# Nanobody variants against ribonuclease VapC

The target is VapC from Actinomycetes, a ribonuclease of a family known from bacterial toxin–antitoxin systems. The site spans several helices and neighbouring loops, mixing aromatic and charged side chains. All structures and outcomes here are computed, and none has been tested experimentally.

Target sequence: MIVDTSAVIAILFFEPEADEFFDHLASERAVMSAASYVECSVVTDRATTDRFRRPVNPSDLRAYTRRAVDRIVTDLDILISPVTREQADLARTAHRLYGAGSGSPARLNFGDCFSYALAKDTDQPLLYKGTDFDHTDVRIFRR

Starting nanobody: DVQLQASGGGSVQAGGSLRLSCVASQNIFSTSISGWYRQVPGSQRERVALIFEGLTDYAGSVEGRFTISRDNAKNSIYLQMNNLKPEDSAVYYCRALLKKDYWGQGTQVTVSS

Folding the sequences together gives this model.
């Protein structure tokens, strides 16, 4: 299965959806786009202490965010797939059809387009949080 | 393979305390997302507490009363439960997620009025 940034972020911030995502990642081999991997770090580097249900010390958060993305990828055995020319072309098409400003209710952002592209290129279902990919033609991993 | 053994459950009166223990057969808690879940028969298993990379998270219903801790030398995690209430009565399961999802067998906690 292909894993979107949103699923990994839900895990890293202890969101309610994380428990379901743990079950799927424990039972299936996961692949993540290299672009989605970078997006995980961008999101965690910008995180503030109020992202957690219980506030945490800012220095503890910074130490956490420096380690947590790599720990998840290693601990869950997530394969990081390079972005190919074909995937880049698929991501460009995804943005035209489903991106912000396209008129689509999907409103895919830059990072979403690479998760879409990898899922389409490999014909694998996508694991994600929320509803944005529901409005695309990508196969969804059972939520 | 890794086995998790949960213990420390029992019966207490409301306002009492218990300490749950979970021992792993290998050193797994230092590198995994680990925690405690509880389940009342007929309900979904609910998250109680998590620990990962030095950060902890608690369910709102137990915050300030329960404390998760880890002892890597003993391959163990603990749940200190203070000021127990009847609604805390459940089977408590420890969990560790690494490359596989490991669950303890559960330990019963019963809190009487």
């Amino acid at each position: 299965m292909i894993v979107d940034t949103s699923a990994v972020i839900a895990i890293l911030f202890f969101e309610p959806e994380a428990d379901e995502f743990f079950d799927h990642l424990a039972s299936e081999r996961a692949v993540m786009s290299a672009a989605s991997y970078v997006e995980c770090s961008v999101v965690t580097d910008r995180a503030t202490t109020d992202r957690f249900r219980r506030p945490v010390n800012p220095s503890d958060l910074r130490a956490y965010t420096r380690r947590a993305v790599d720990r998840i990828v290693t601990d869950l055995d997530i394969l990081i797939s390079p972005v190919t020319r074909e995937q880049a072309d698929l991501a460009r098409t995804a943005h035209r059809l489903y991106g912000a400003g396209s008129g689509s209710p999907a409103r895919l952002n830059f990072g979403d387009c690479f998760s879409y592209a990898l899922a389409k290129d490999t014909d694998q279902p996508l694991l994600y949080k929320g509803t944005d990919f529901d409005h695309t033609d990508v196969r969804i991993f059972r939520r | 393979d890794v086995q998790l053994q949960a213990s420390g459950g029992g019966s207490v009166q409301a306002g009492g305390s218990l300490r749950l223990s979970c021992v792993a057969s290998q050193n797994i808690f230092s590198t995994s997302i680990s925690g405690w879940y509880r389940q009342v028969p007929g309900s979904q298993r609910e998250r109680v507490a998590l620990i990962f990379e030095g950060l902890t998270d608690y369910a709102g219903s137990v915050e300030g009363r329960f404390t998760i801790s880890r002892d890597n030398a003993k391959n163990s995690i603990y749940l200190q439960m203070n000021n127990l209430k009847p609604e805390d009565s459940a089977v408590y399961y420890c969990r560790a997620l690494l490359k596989k999802d490991y669950w303890g067998q559960g330990t019963q906690v019963t809190v009487s009025s």

Numbering is sequential along each chain rather than following an antibody scheme. Mutations are always in the binder, and each variant is compared with its parent, the best design up to that point.

## I33Y/K99L/D101L

Once I33Y/K99L/D101L is introduced, the predicted binding is far weaker. In the parent, I33 in CDR1 rests on target F22 and I72. In CDR3, K99 shares a main-chain hydrogen bond with target D75, and D101 sits near the like charge of target D23. Tyrosine may crowd position 33, but the variant has no reliable pose to check.

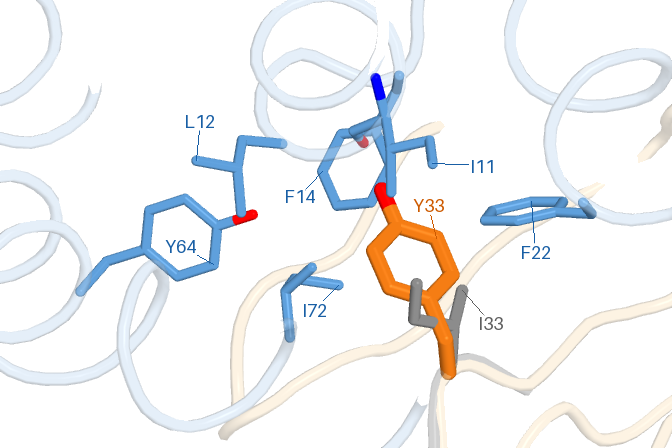
I33Y laid onto the parent's pose near target F14, F22 and I72, with the old side chain gray, the new one orange and target residues blue. Only one of the repeated predictions is pictured each time, with dashes for its possible hydrogen bonds; the description keeps to bonds found in a majority of the models.

## S32I/Y58I/R95S

S32I/Y58I/R95S appears in the model to impair binding severely, leaving the placement uncertain. In the parent, S32 only grazes target D75, Y58 lies against target R54, and R95 contacts target F22 and pairs with D23. Serine cannot make that salt bridge, which may contribute.

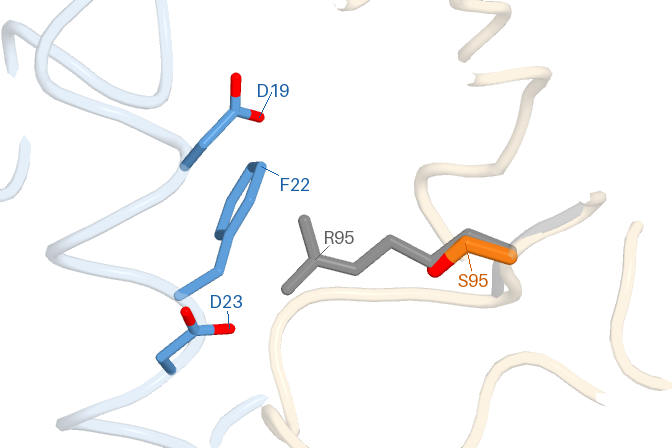
R95S laid onto the parent's pose near target D19, F22 and D23.

## D57S/L97P/D101W

Compared with the parent, D57S/L97P/D101W produces much looser predicted binding and no dependable complex. D57 originally touches target F14, L97 covers target F22 and L76, and D101 neighbours target D23. Proline could distort CDR3, and tryptophan adds considerable bulk to the same loop.

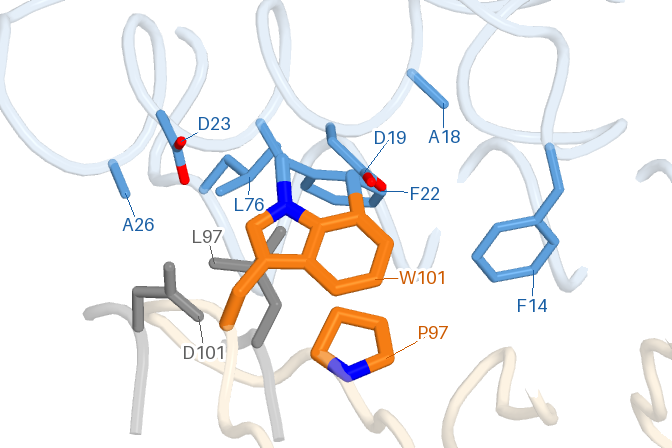
D101W and L97P with target F22, D23, A26 and L76.

## E53Y/D57V/L98W

Introduced into this binder, E53Y/D57V/L98W is a major setback for predicted binding. The parent's E53 in CDR2 lies on target Y64 and forms salt bridges with R67 and R71, while D57 and L98 touch target F14 and D75, respectively. No clear pose emerges, perhaps partly because tyrosine lacks the charge those arginines pair with.

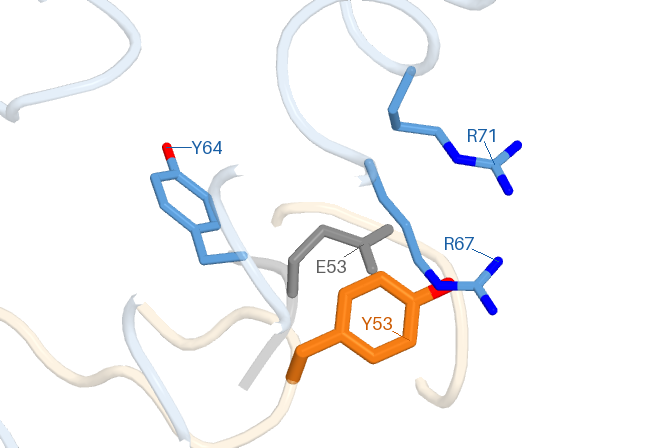
E53Y with target Y64, R67 and R71.

## E53L/L55P/R95K

The model output for E53L/L55P/R95K is heavily impaired binding, without a settled orientation. Leucine removes the charge facing target R67 and R71, and lysine changes the partner of target D23. Proline replaces L55, which nestles among target F14, F52, V56, D60 and Y64. Any of these could be responsible.

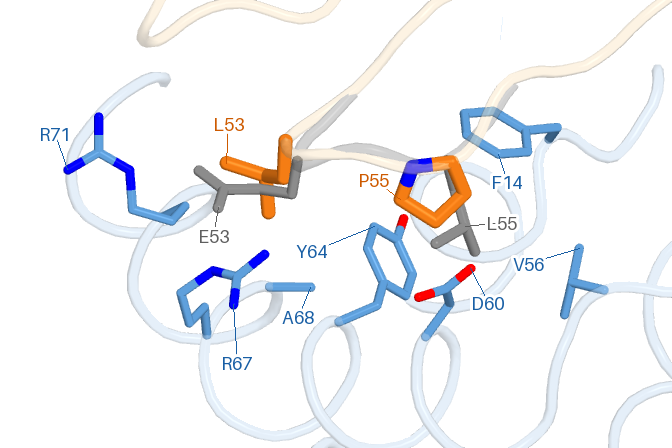
L55P and E53L laid onto the parent's pose near target F14, Y64, R67 and R71.

## I33V/L55N/Y58F

I33V/L55N/Y58F greatly underperforms the parent in predicted binding and cannot be placed reliably. Valine shortens the side chain facing target F22 and I72, and phenylalanine drops a hydroxyl near target R54. Asparagine brings a polar amide to L55's largely hydrophobic surroundings, plausibly the most disruptive change.

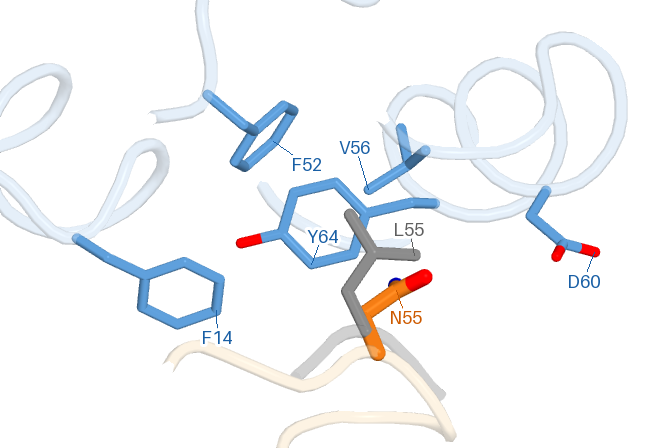
L55N laid onto the parent's pose near target F14, F52, V56 and Y64.

## L55Q

With L55Q alone, the nanobody becomes a far weaker binder in the prediction and loses its defined pose. This isolates position 55: the patch around target F14, F52, V56 and Y64 seems to suit a compact hydrocarbon side chain much better than an amide.

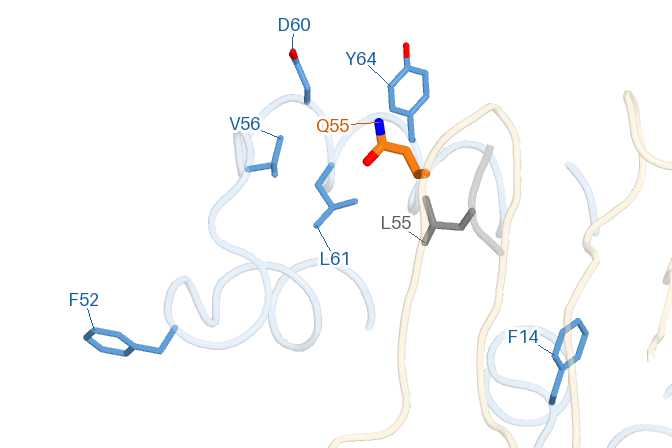
L55Q with target F14, F52, V56, L61 and Y64.

## S32N/E53Q/L98I

S32N/E53Q/L98I appears to harm modelled binding badly, and no trustworthy pose results. The parent's S32 and L98 both lie by target D75. Glutamine keeps the shape of E53 but cannot form its salt bridges with target R67 and R71, a possible cause that is not tested separately.

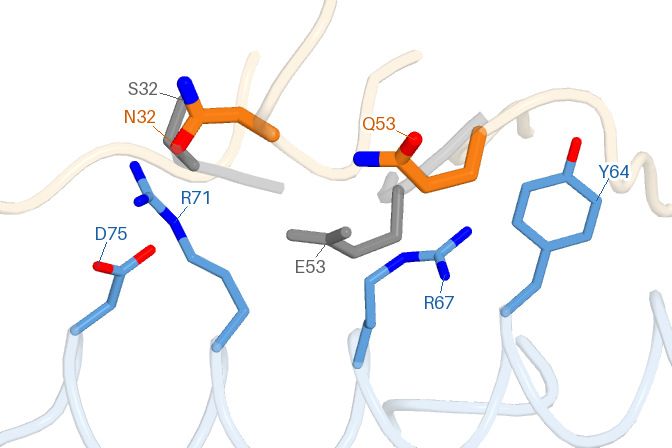
E53Q and S32N with target Y64, R67, R71 and D75.

## I33L/L50I/R95G

Relative to the parent, I33L/L50I/R95G gives much looser predicted binding with unresolved geometry. I33L and L50I only shift the branching of side chains facing target F22 and F14, respectively. R95G is more drastic, deleting the side chain that pairs with target D23, so it is the likeliest suspect.

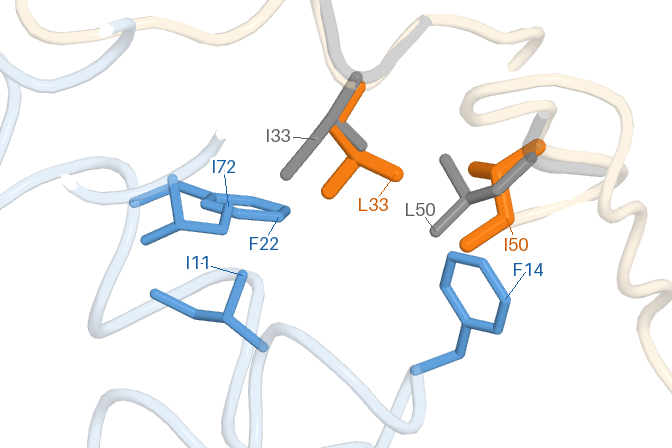
I33L and L50I laid onto the parent's pose near target I11, F14, F22 and I72.

## K99S

In this binder, K99S is a large setback for predicted binding and leaves no convincing pose. K99 bonds to target D75 through the main chain, which serine could also do, so the contacts do not explain the loss.

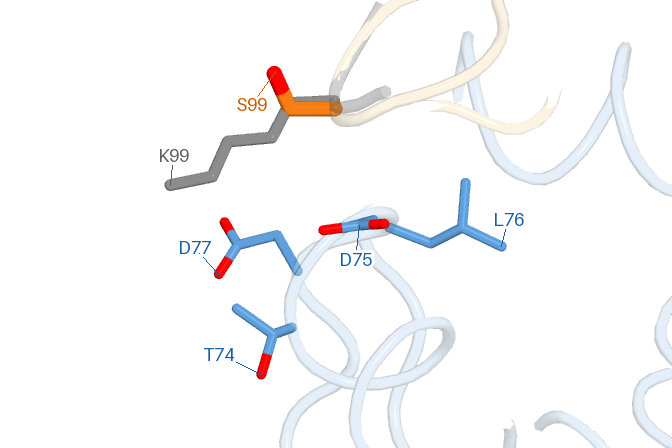
K99S laid onto the parent's pose near target T74, D75, L76 and D77.

## L98K

The model output for L98K is improved binding, and this variant becomes the parent. Both side chains lie against target D75, but lysine's positive charge probably suits that acidic neighbour better. Elsewhere, binder Y58 trades packing on target R54 for a backbone hydrogen bond, and framework R47 approaches the like charge of target R53.

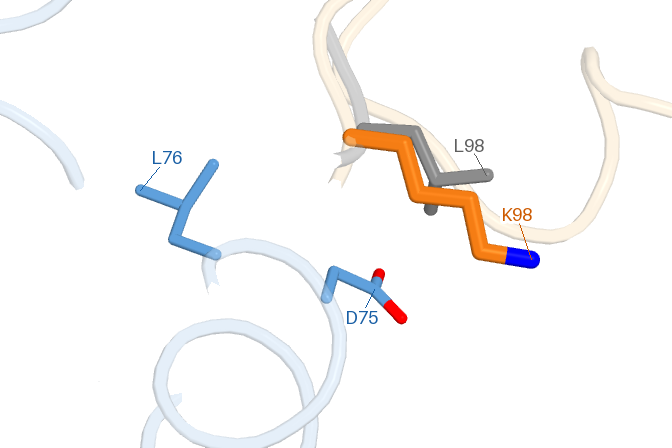
L98K with target D75 and L76.

## F52D/Y58D/D101N

F52D/Y58D/D101N outperforms the parent in predicted binding and is carried forward. Binder D52 keeps phenylalanine's contacts with target F14 and Y64 and gives up I72, while adding a hydrogen bond to Y64 and a salt bridge to R71. D58 gains salt bridges with target R53 and R54. N101 replaces a like-charge approach to target D23 with a hydrogen bond and touches F22.

Binder I33 also shifts from target F22 and I72 to I11 and F14, and R95 gains a salt bridge to target D19. Better charge matching is a plausible explanation, though no single mutation can be credited.

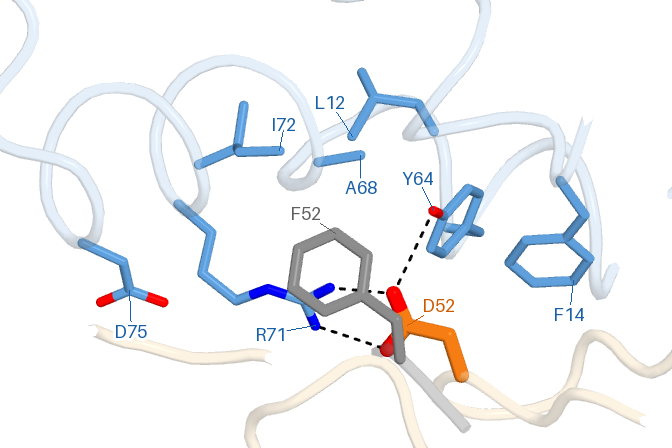
F52D with target F14, Y64, R71 and I72.

## I33R/D58Y/L97M

Once I33R/D58Y/L97M is introduced, the nanobody is predicted to bind more tightly, and it becomes the parent. R33 retains packing on target I11 and F14 and adds hydrogen bonds to Y64 and the backbone of I11 and L12. Arginine's long stem and polar tip may suit this mixed surface. M97 touches target F22, as leucine did.

Restoring Y58 gives up the salt bridges to target R53 and R54, although framework E63 now pairs with R54. Binder D52 loses its hydrogen bond to target Y64. The gain belongs to the whole set.

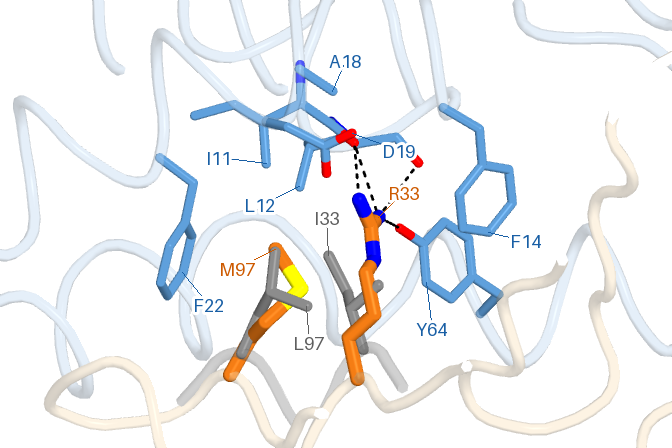
I33R and L97M with target I11, L12, F14, F22 and Y64.

## D57S/R95K/K98E

D57S/R95K/K98E appears to weaken computed binding drastically, with no credible pose. In the parent, D57 touches target F14, R95 bridges target D19 and D23, and K98 now forms a salt bridge with target D75. Glutamate would probably repel D75, and lysine may not span the two aspartates as arginine does.

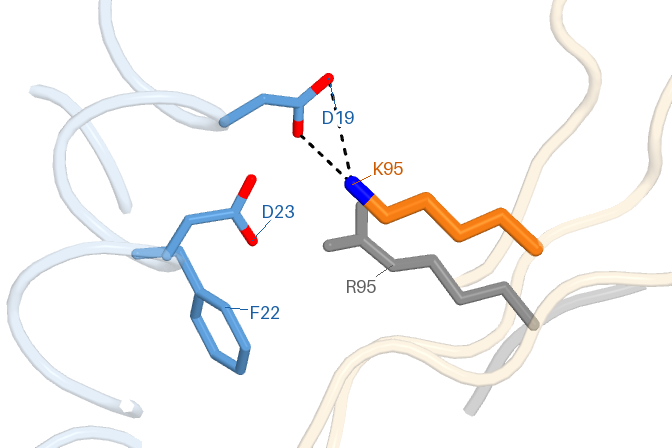
R95K with target D19, F22 and D23.

## G54Y/L55Y/Y58D

Against the parent, G54Y/L55Y/Y58D produces far looser predicted binding. Y54 reaches target Y64, where glycine only brushed D60. Y55 keeps target F14 and Y64 but exchanges D60 and L61 for F52 and V56. D58 recovers salt bridges to target R53 and R54.

However, binder D52 loses its salt bridge to target R71, and R47 its hydrogen bond to the backbone of target E15. The two added rings may push CDR2 out of position.

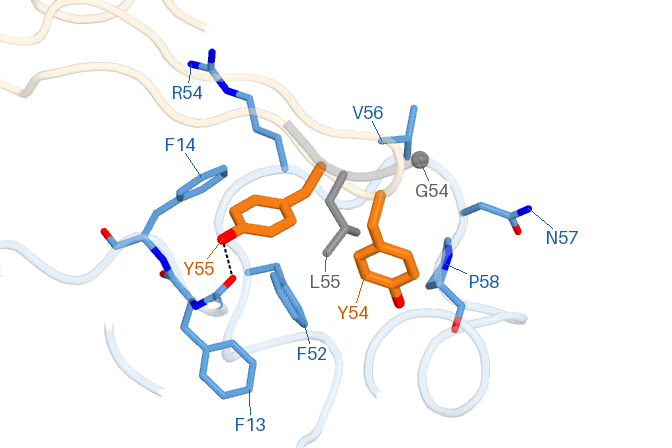
L55Y and G54Y with target F14, F52, R54 and V56.

## L50W

Introduced alone, L50W is a setback for predicted binding. Leucine touches target F14, and tryptophan extends that contact to target F52 and Y64. Yet framework Y37 loses its hydrogen bond and packing with target D19, and R33 shifts its packing from target I11 to L12. The larger ring seems to gain local contact at the expense of the surrounding fit.

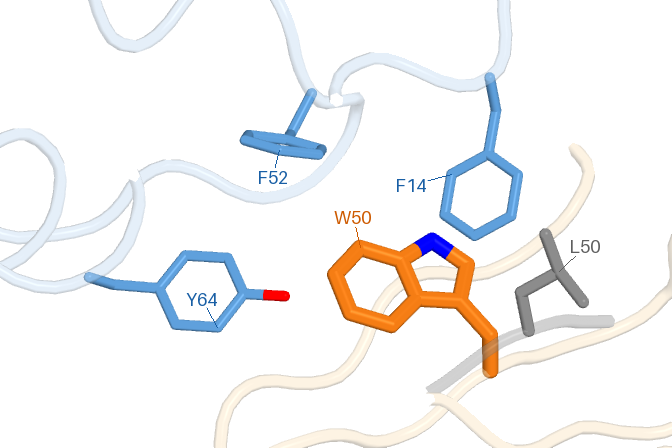
L50W with target F14, F52 and Y64.

## D52F/G54N/N101Y

The model output for D52F/G54N/N101Y is sharply impaired binding. Binder F52 packs against target F14, A68, R71 and I72 but cannot keep the salt bridge to R71. N54 reaches target Y64, and Y101 touches target F22 and D23 without asparagine's hydrogen bond. Binder R33 loses its hydrogen bonds to the backbone of target I11 and L12 and pairs with D19 instead. Added packing apparently fails to offset the lost polar contacts.

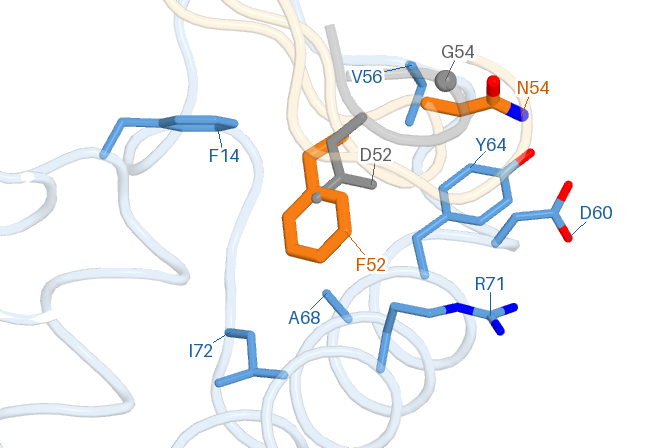
D52F and G54N with target F14, Y64, R71 and I72.

## Final design

The best design is the starting nanobody with I33R/F52D/L97M/L98K/D101N. It is predicted to bind far better than the start, with a confidently modelled interface.

Final sequence: DVQLQASGGGSVQAGGSLRLSCVASQNIFSTSRSGWYRQVPGSQRERVALIDEGLTDYAGSVEGRFTISRDNAKNSIYLQMNNLKPEDSAVYYCRAMKKKNYWGQGTQVTVSS

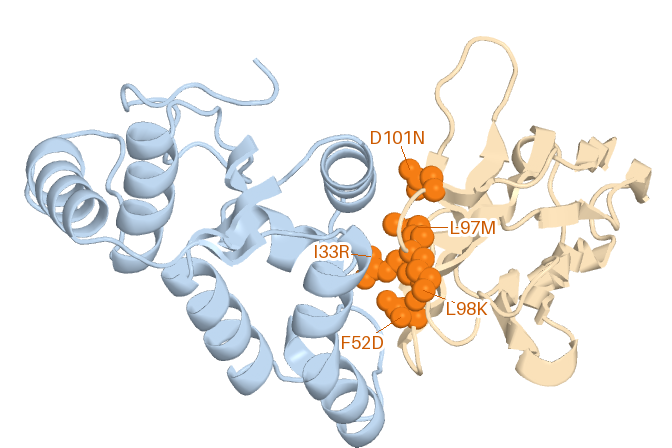
The whole final complex, with the target pale blue, the binder pale orange and side chains that differ from the start as orange spheres.

## What the target wants from a binder

The predictions favor compact hydrophobic contacts around target F14 and Y64, surrounded by matched charges. Leucine is preferred at binder positions 50 and 55, lysine at 98 opposite target D75, and lysine at 99 for unclear reasons. Each of these preferences is supported by a single-mutation variant.

Evidence from combined mutations is less direct. It favors R33 reaching the backbone of target I11 and L12, acidic D52 and E53 facing target R71 and R67, and R95 between target D19 and D23. M97 covers target F22, and neutral N101 bonds to target D23. The unmutated framework also contributes, with Y37 and R47 engaging target D19 and E63 pairing with target R54.

The predictions argue against an amide at 55, tryptophan at 50, and probably added bulk at 54 and 55 or an acid at 98. Extra packing or new salt bridges are not favored when they cost established polar contacts elsewhere.